Redesigning an antibody against a bacterial phosphatase

The surface this antibody covers is made mostly of loops, with a little helix, and mixes small polar side chains with hydrophobic and charged ones. It belongs to a protein-tyrosine-phosphatase from Bacteroidota.

Target sequence: MKESKIRLLFVCTINRMRSATAHTIFEEDNRFDVKSAGTSAHANNVLNDEMLKWADTIVVMEKSHRNFIQKNYREIYNSKKIICLYIKDEYDYMQPELIAILKERMDDILMKGLLS

Starting antibody Fv: VH: QVQLQQSDAELVKPGASVKISCKASGYTFTSNQLHWVKQKPEQGLEWIGYINLDTGYSKYNEKFKGKATLTADKSSSTAYMQLNSLTSEDSAVYFCKMIDGSYWGQGTTLTVSS VL: DIVMTQSQKFMSTSLGNRVSVTCKASQNVGKYVAWFQQKPGQSPKTLIYSASKRQSGVPDRFTGSGSGTDFTLTINNVQSEDLAEYFCQQYAFATVTFGGGTKLEIK

Predicted structure:
């Protein structure tokens, strides 16, 4: 393929609200290929090493998600770009306020050249 | 409304294998994760692992690696757990559980008797 | 492994009383704790998830509280049908662990 998209993996705890919303809104953006997962065994899409290896950039919602990757996937943690958006587990899926915060913080990261 | 129907109780000899089924019906998926839990008489609950009914990806509690094998048939929405090299320590009630909506199967009693 | 400890194996109470079942996690599990009720001869039933959210169909006399490492299931106005064993469970991480259970007797 000639077009090179940035592969984004969005991670929260249960993959139902924050990372699921990020998945939905950013998969429509032609700059990105998007996956999402959760760190909990109860997640809709449980995070695994295949997803982590696939990603160019791993975007987590809280510091605890970064710490989880560090503890359980040390090699990935040391070799992959991990960015934290610092978005608390206080929103419903596709809630307008969550969409706005996700877009704002991802735009800021893009403007700073931090996604690849 | 979700229902999880497990296979009937099993009485088996030590050293044998058994395959327990769990059929899921009546649901619309936001998650395809199906979990297995062991309960021995007068003891607590132990998590065995889960399987994704759609992809077949599974993860095990380390204690059950080599003991349990989880598989799924997507077309029938049925999960299977095979238990190998059975001993009296494997005698228990085994439950399947779906997290979305928090549904539990009725349990399958396994008795390993010499 | 994250250990979930229910220090009381047995509790006894009378109808109408308030009881509290406690559960301690060996490390911070946030709010990702569930509580289950298991009546004799039955499958477990979820009462509480996310530490304090009541599952649909569960009476409001069951309440959950806590976050981090200390969690409590409170049963107000105990009824005869509350004769059961109660388990906590953490689901904050890639593995699931249960508490040892607390059996509630009603006199």
């Amino acid at each position: 393929m000639k077009e090179s998209k940035i592969r984004l993996l969005f991670v929260c705890t249960i993959n139902r609200m924050r990372s699921a919303t990020a998945h939905t809104i950013f998969e429509e953006d032609n700059r990105f290929d998007v996956k999402s997962a959760g760190t909990s065994a109860h997640a809709n899409n449980v995070l695994n090493d295949e997803m982590l290896k696939w990603a160019d950039t791993i975007v987590v919602m809280e510091k605890s998600h970064r710490n989880f990757i560090q503890k359980n996937y040390r090699e990935i943690y040391n070799s992959k770009k991990i960015i934290c958006l610092y978005i608390k587990d206080e929103y419903d899926y596709m809630q307008p306020e969550l969409i706005a915060i996700l877009k704002e913080r991802m735009d800021d990261i893009l403007m700073k050249g931090l996604l690849s | 409304q979700v229902q999880l129907q497990q296979s009937d109780a099993e009485l088996v000899k030590p050293g044998a294998s058994v395959k327990i089924s769990c059929k899921a019906s009546g649901y619309t998926f936001t998650s395809n994760q199906l979990h297995w839990v062991k309960q021995k008489p007068e003891q607590g609950l132990e998590w065995i692992g889960y399987i994704n009914l759609d992809t077949g990806y599974s993860k095990y509690n380390e204690k059950f690696k080599g003991k349990a094998t989880l598989t799924a048939d997507k077309s029938s929405s049925t999960a299977y757990m095979q238990l190998n090299s059975l001993t009296s320590e494997d005698s228990a009630v085994y439950f399947c559980k779906m997290i979305d909506g928090s549904y539990w199967g009725q349990g399958t009693t396994l008795t390993v008797s010499s | 492994d994250i250990v979930m400890t229910q220090s009381q194996k047995f509790m006894s109470t009378s109808l109408g009383n308030r009881v509290s079942v406690t559960c301690k996690a060996s490390q911070n599990v946030g709010k990702y704790v569930a509580w289950f009720q298991q009546k004799p001869g039955q499958s477990p039933k979820t009462l509480i998830y996310s530490a304090s959210k009541r599952q649909s169909g569960v009476p409001d006399r069951f309440t959950g509280s806590g976050s981090g490492t200390d969690f409590t299931l409170t049963i107000n106005n105990v009824q005869s049908e509350d004769l059961a064993e109660y388990f906590c469970q953490q689901y904050a991480f890639a593995t699931v662990t249960f508490g040892g259970g607390t059996k509630l007797e009603i006199k």

Residues are numbered sequentially along each chain, not by an antibody convention. However believable they look, the structures and binding effects here are all computed, not measured.

Variant 1. Light-chain Y32->T likely disfavors complex formation strongly. The tyrosine, in CDR-L1, rests against target T13 and I14 and hydrogen-bonds to target T13 and D89. With threonine, no reliable binding pose emerges, probably because its hydroxyl sits on too short a side chain to cover the same patch.

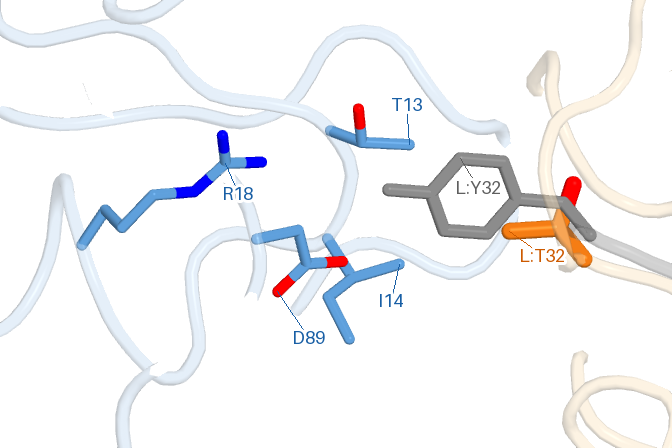
Light-chain Y32->T overlaid on the earlier pose near target T13, I14 and D89, with the old side chain gray, the new one orange and target residues blue. In every panel, a dashed line is a polar contact in that particular model; the text counts only contacts that most of the models share.

Variant 2. Heavy-chain K97->E is predicted to make the binder far less sticky. The lysine, at the base of CDR-H3, only grazes target H42, yet reversing its charge leaves no convincing complex. So faint a contact does not explain the loss; the lysine may help shape its own loop.

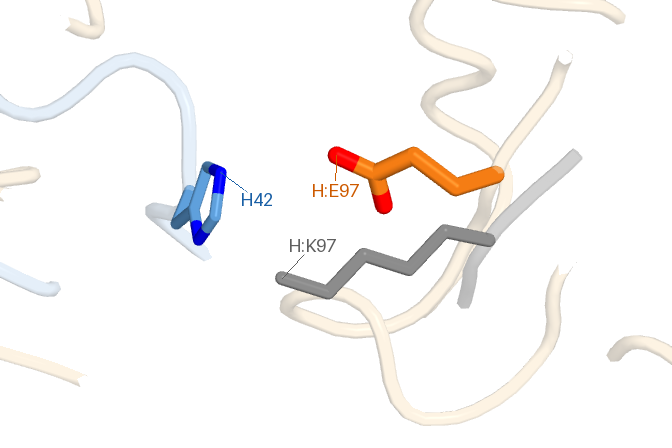
Heavy-chain K97->E near target H42.

Variant 3. Light-chain K31->S brings a large predicted affinity loss. This CDR-L1 lysine lies against target D89, forming a salt bridge with its side chain and a hydrogen bond with its backbone. Serine lacks both the charge and the reach, which may be why the binder finds no clear placement.

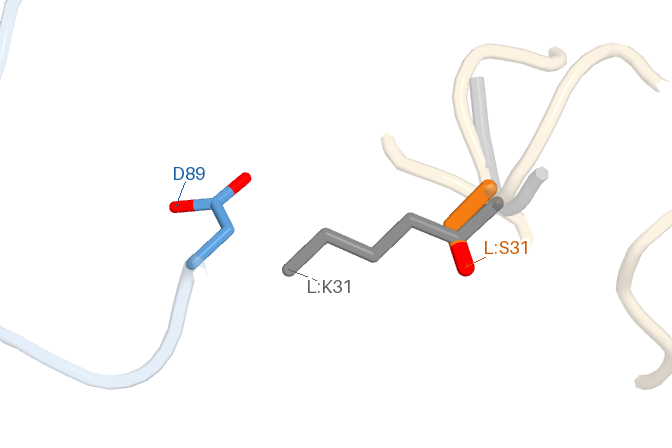
Light-chain K31->S overlaid on the earlier pose beside target D89.

Variant 4. With heavy-chain Y57->S and I99->T plus light-chain F93->I and A94->D, predicted affinity rises. In light-chain CDR-L3, D94 adds a backbone-to-backbone hydrogen bond with target T39, I93 keeps one with target A41, and both still touch target F68. Heavy-chain T99 stays against target H42, while heavy-chain S57 gives up the contact with target N48. Nearby, heavy-chain Q33 gains a bond to the target A43 backbone, heavy-chain Y50 meets target A41, and heavy-chain H35 loses its bond to that alanine. No single replacement can take the credit, and all four enter the running best.

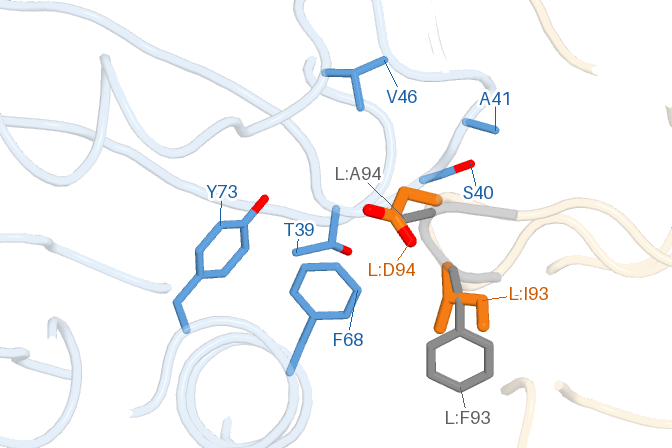
Light-chain A94->D and F93->I near target T39, A41 and F68.

Variant 5. Light-chain D94->N likely leaves complex formation unaffected. The similarly sized asparagine keeps the backbone bond to target T39 and the contact with target F68, suggesting that the negative charge is dispensable. The running best retains aspartate.

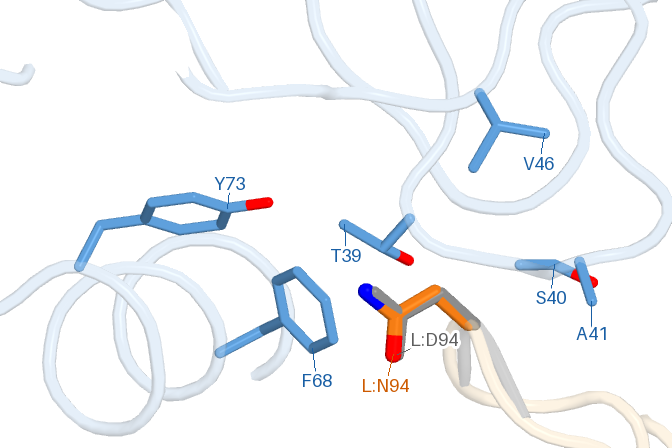
Light-chain D94->N near target T39 and F68.

Variant 6. Heavy-chain Q33->N renders the modelled binder stickier. In CDR-H1, glutamine hydrogen-bonds to the backbone of target A43 and N44, whereas asparagine keeps only the bond to A43. The contacts alone do not explain the gain, though a shorter amide may cost less flexibility to hold in place. The replacement joins the running best.

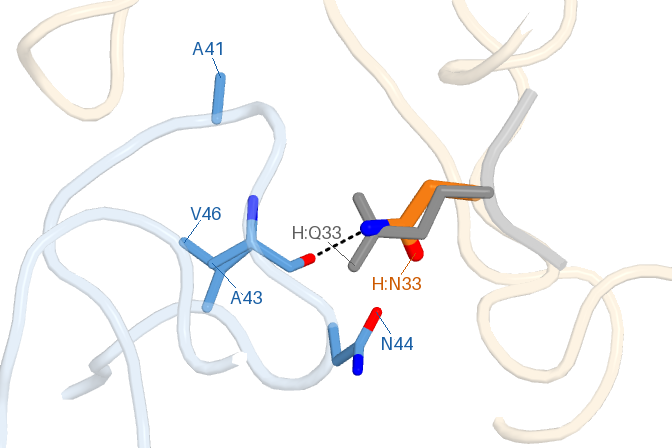
Heavy-chain Q33->N beside target A43 and N44.

Variant 7. Combining heavy-chain Y50->A and D100->Q with light-chain Y91->W and D94->G gives a large predicted affinity loss. Beforehand, heavy-chain Y50 covers target A41 and V46, and heavy-chain D100 pairs with target R16. Light-chain Y91 engages target I14, S40 and H42, and light-chain D94 meets target T39 and F68. Afterward there is no dependable pose. Lost packing, a neutralized salt bridge, a bulkier ring and a looser loop could each contribute.

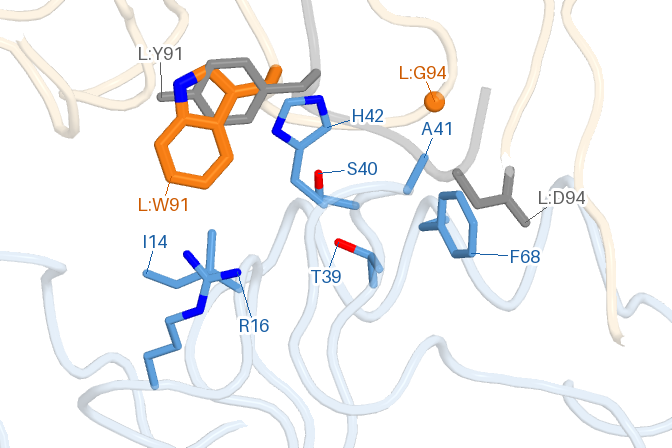
Light-chain Y91->W and D94->G among target I14, T39, H42 and F68.

Variant 8. With heavy-chain S31->R, predicted affinity stays about where it was. Serine and arginine alike merely brush target N44, so this CDR-H1 position seems to have room for a long, charged side chain but no partner for it. Serine stays.

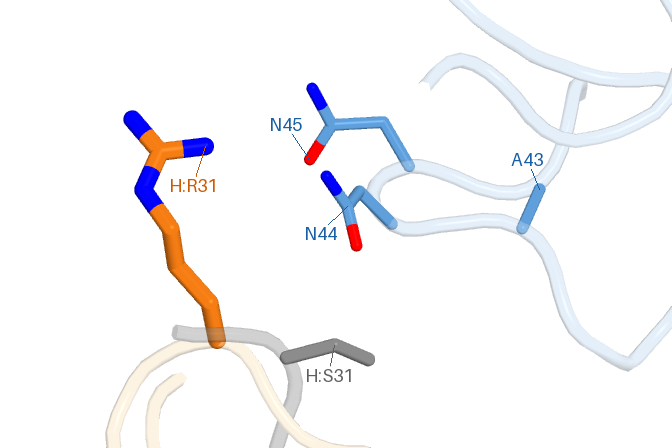
Heavy-chain S31->R near target A43, N44 and N45.

Variant 9. Light-chain Q27->Y likely makes little difference to complex formation. The CDR-L1 glutamine skims target K71, while tyrosine finds no lasting contact. Light-chain K31 also loses its bond to the target D89 backbone, apparently at little cost. The replacement is not kept.

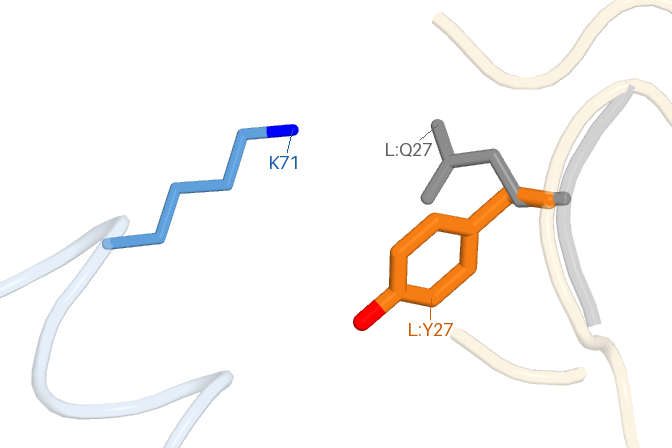
Light-chain Q27->Y near target K71.

Variant 10. Light-chain Y32->M is expected to leave the binder much less sticky. Methionine is hydrophobic, but offers neither a flat ring for target T13 and I14 nor a hydroxyl for target D89, and no trustworthy pose results. Together with the threonine variant, this suggests that the site needs tyrosine's combination of shape and polarity.

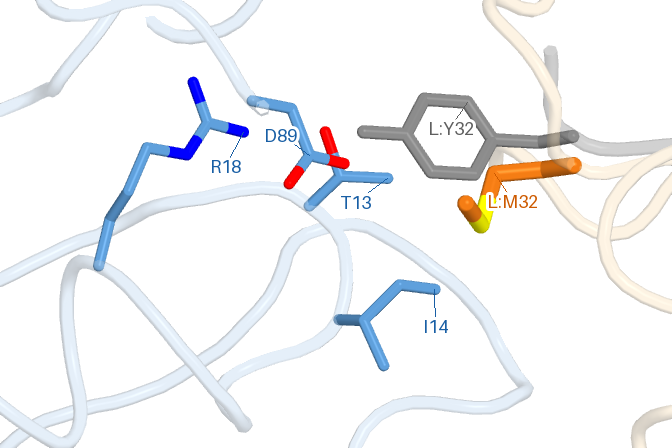
Light-chain Y32->M overlaid on the earlier pose near target T13, I14 and D89.

Variant 11. Heavy-chain T99->I, a return to the starting residue, yields roughly equal predicted affinity. Both branched side chains sit against target H42, so shape may matter more than polarity here. Heavy-chain H35 regains its bond to the target A41 backbone without evident benefit, and the running best keeps threonine.

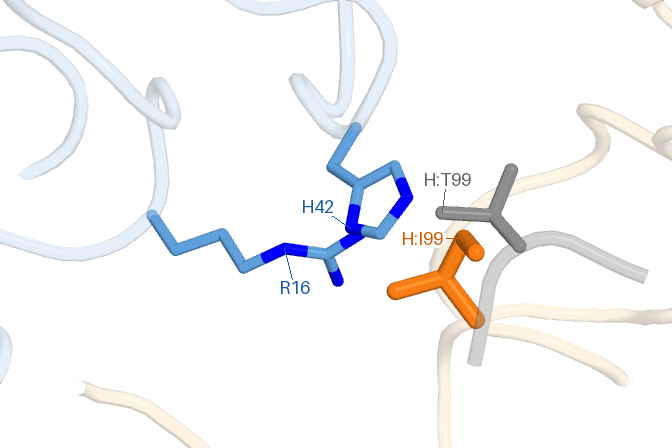
Heavy-chain T99->I near target R16 and H42.

Variant 12. With heavy-chain N33->R, predicted affinity falls sharply. Asparagine hydrogen-bonds to the target A43 backbone, while the arginine variant cannot be placed with any certainty. Since asparagine also outperforms glutamine, space against this target loop is probably limited.

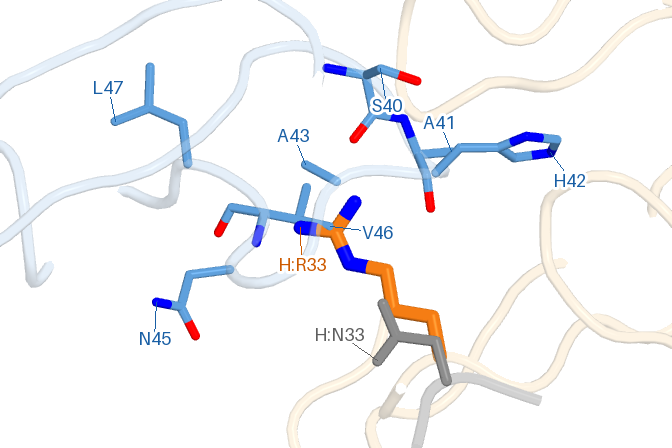
Heavy-chain N33->R overlaid on the earlier pose near target A41, A43 and V46.

Variant 13. Light-chain I93->S likely disfavors complex formation by a wide margin. The backbone bond to target A41 survives, but the contact with target F68 disappears, as does the hydrogen bond from light-chain Q89 to target H42. Phenylalanine and isoleucine both reach the target's F68 ring, so hydrophobic bulk appears to be what serine lacks.

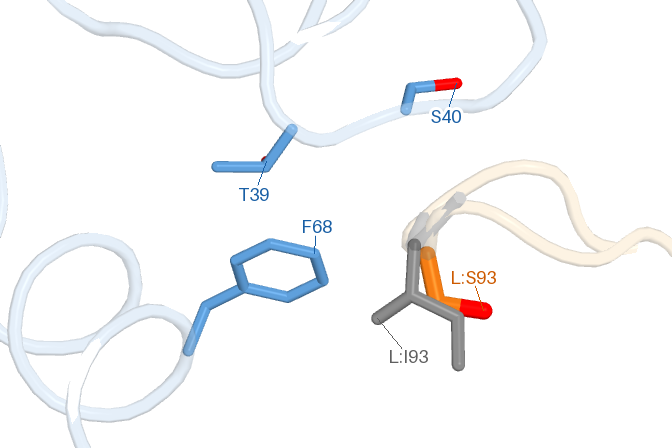
Light-chain I93->S near target T39, S40 and F68.

Variant 14. Heavy-chain D100->E with light-chain Y32->W, Y91->F and A92->F renders the modelled binder far less sticky. These replacements alter the partner of target R16, both tyrosines around target I14, and an alanine lying just at the edge of target T13, T39 and S40. No credible pose remains. Three side chains grow, making crowding plausible, but their effects cannot be separated.

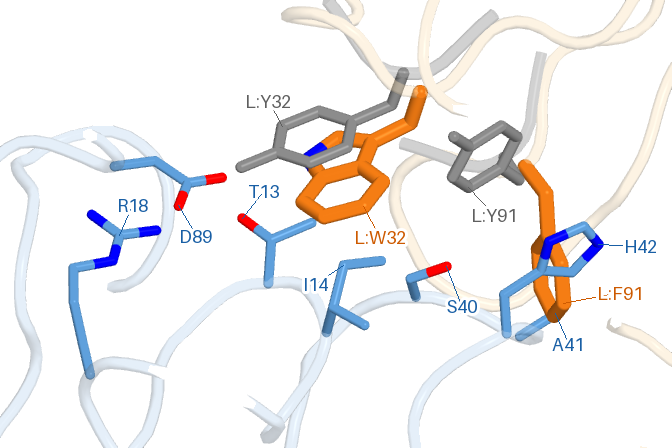
Light-chain Y32->W and Y91->F overlaid on the earlier pose near target T13, I14, H42 and D89.

Variant 15. Heavy-chain Y50->L produces a predicted affinity gain. From CDR-H2, leucine covers target A41 and V46 as tyrosine does, and heavy-chain N33 adds a bond to the target N44 backbone. The smaller aliphatic side chain may fit this nonpolar patch better and let the neighboring loop settle. Light-chain K31 loses its packing and backbone bond with target D89 but keeps the salt bridge. This becomes the running best.

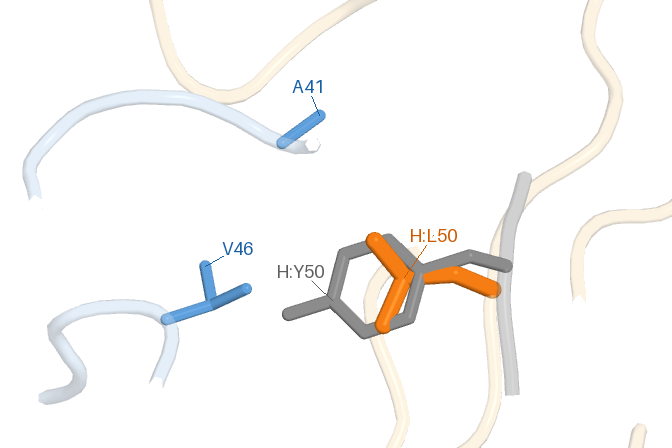
Heavy-chain Y50->L beside target A41 and V46.

Variant 16. With light-chain D94->V, predicted affinity drops steeply. Valine preserves the contacts with target T39 and F68, and heavy-chain W47 now touches target A41. However, light-chain I93 loses its backbone bond to target A41, and light-chain Q89 its bond to target H42. Unlike alanine, aspartate and asparagine, valine branches right beside the backbone, which may distort CDR-L3.

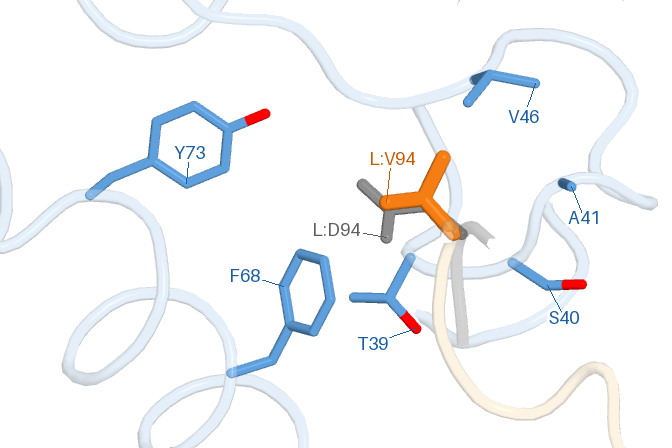
Light-chain D94->V near target T39, A41 and F68.

Variant 17. Light-chain Y91->W, this time alone, likely disfavors complex formation heavily. Tryptophan still lies against target I14 and H42 and keeps the backbone bond to target S40, while light-chain K31 regains its bond to the target D89 backbone. But light-chain Y32 comes away from target I14, and light-chain Q89 lets go of target H42. The larger ring seems to keep its own contacts at its neighbors' expense.

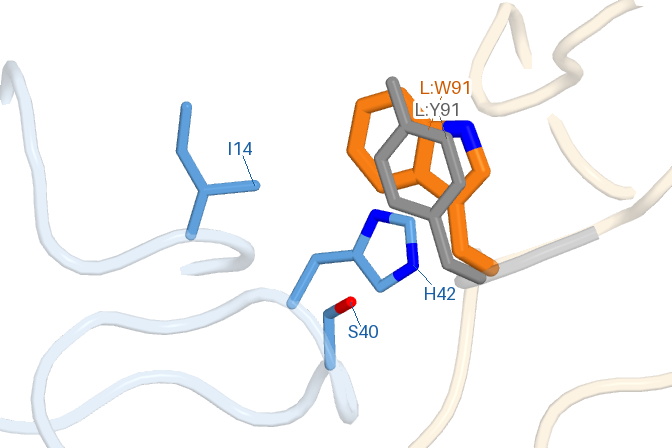
Light-chain Y91->W among target I14, S40 and H42.

The best design overall is variant 15, predicted to bind far better than the start and with a confidently modelled interface. It carries heavy-chain Q33->N, Y50->L, Y57->S and I99->T, plus light-chain F93->I and A94->D.

Final sequence: VH: QVQLQQSDAELVKPGASVKISCKASGYTFTSNNLHWVKQKPEQGLEWIGLINLDTGSSKYNEKFKGKATLTADKSSSTAYMQLNSLTSEDSAVYFCKMTDGSYWGQGTTLTVSS VL: DIVMTQSQKFMSTSLGNRVSVTCKASQNVGKYVAWFQQKPGQSPKTLIYSASKRQSGVPDRFTGSGSGTDFTLTINNVQSEDLAEYFCQQYAIDTVTFGGGTKLEIK

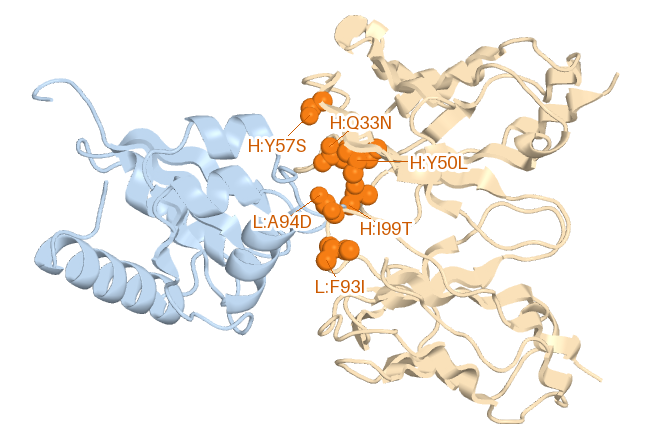
The whole final complex, with the target pale blue, the binder pale orange and side chains that differ from the start as orange spheres.

What does this target want from a binder? On the light chain, the predictions favor a positive K31 opposite target D89, and tyrosines at 32 and 91 against target T13, I14 and H42. They favor a sizable hydrophobic residue at light-chain 93 and aspartate or asparagine at 94, both touching target F68 while their backbones bond to target A41 and T39. The bond from light-chain Q89 to target H42 looks worth protecting, since it vanishes in several much poorer variants.

On the heavy chain, the predictions favor a short amide at 33 for the backbone of target A43 and N44, leucine at 50 over target A41 and V46, and threonine or isoleucine at 99 against target H42. They also support keeping heavy-chain K97 and, less certainly because it is never changed alone, heavy-chain D100 opposite target R16. They argue against shrinking light-chain 31, 32 or 93 to a small polar residue, against methionine at light-chain 32, and against arginine at heavy-chain 33, tryptophan at light-chain 91 or valine at light-chain 94.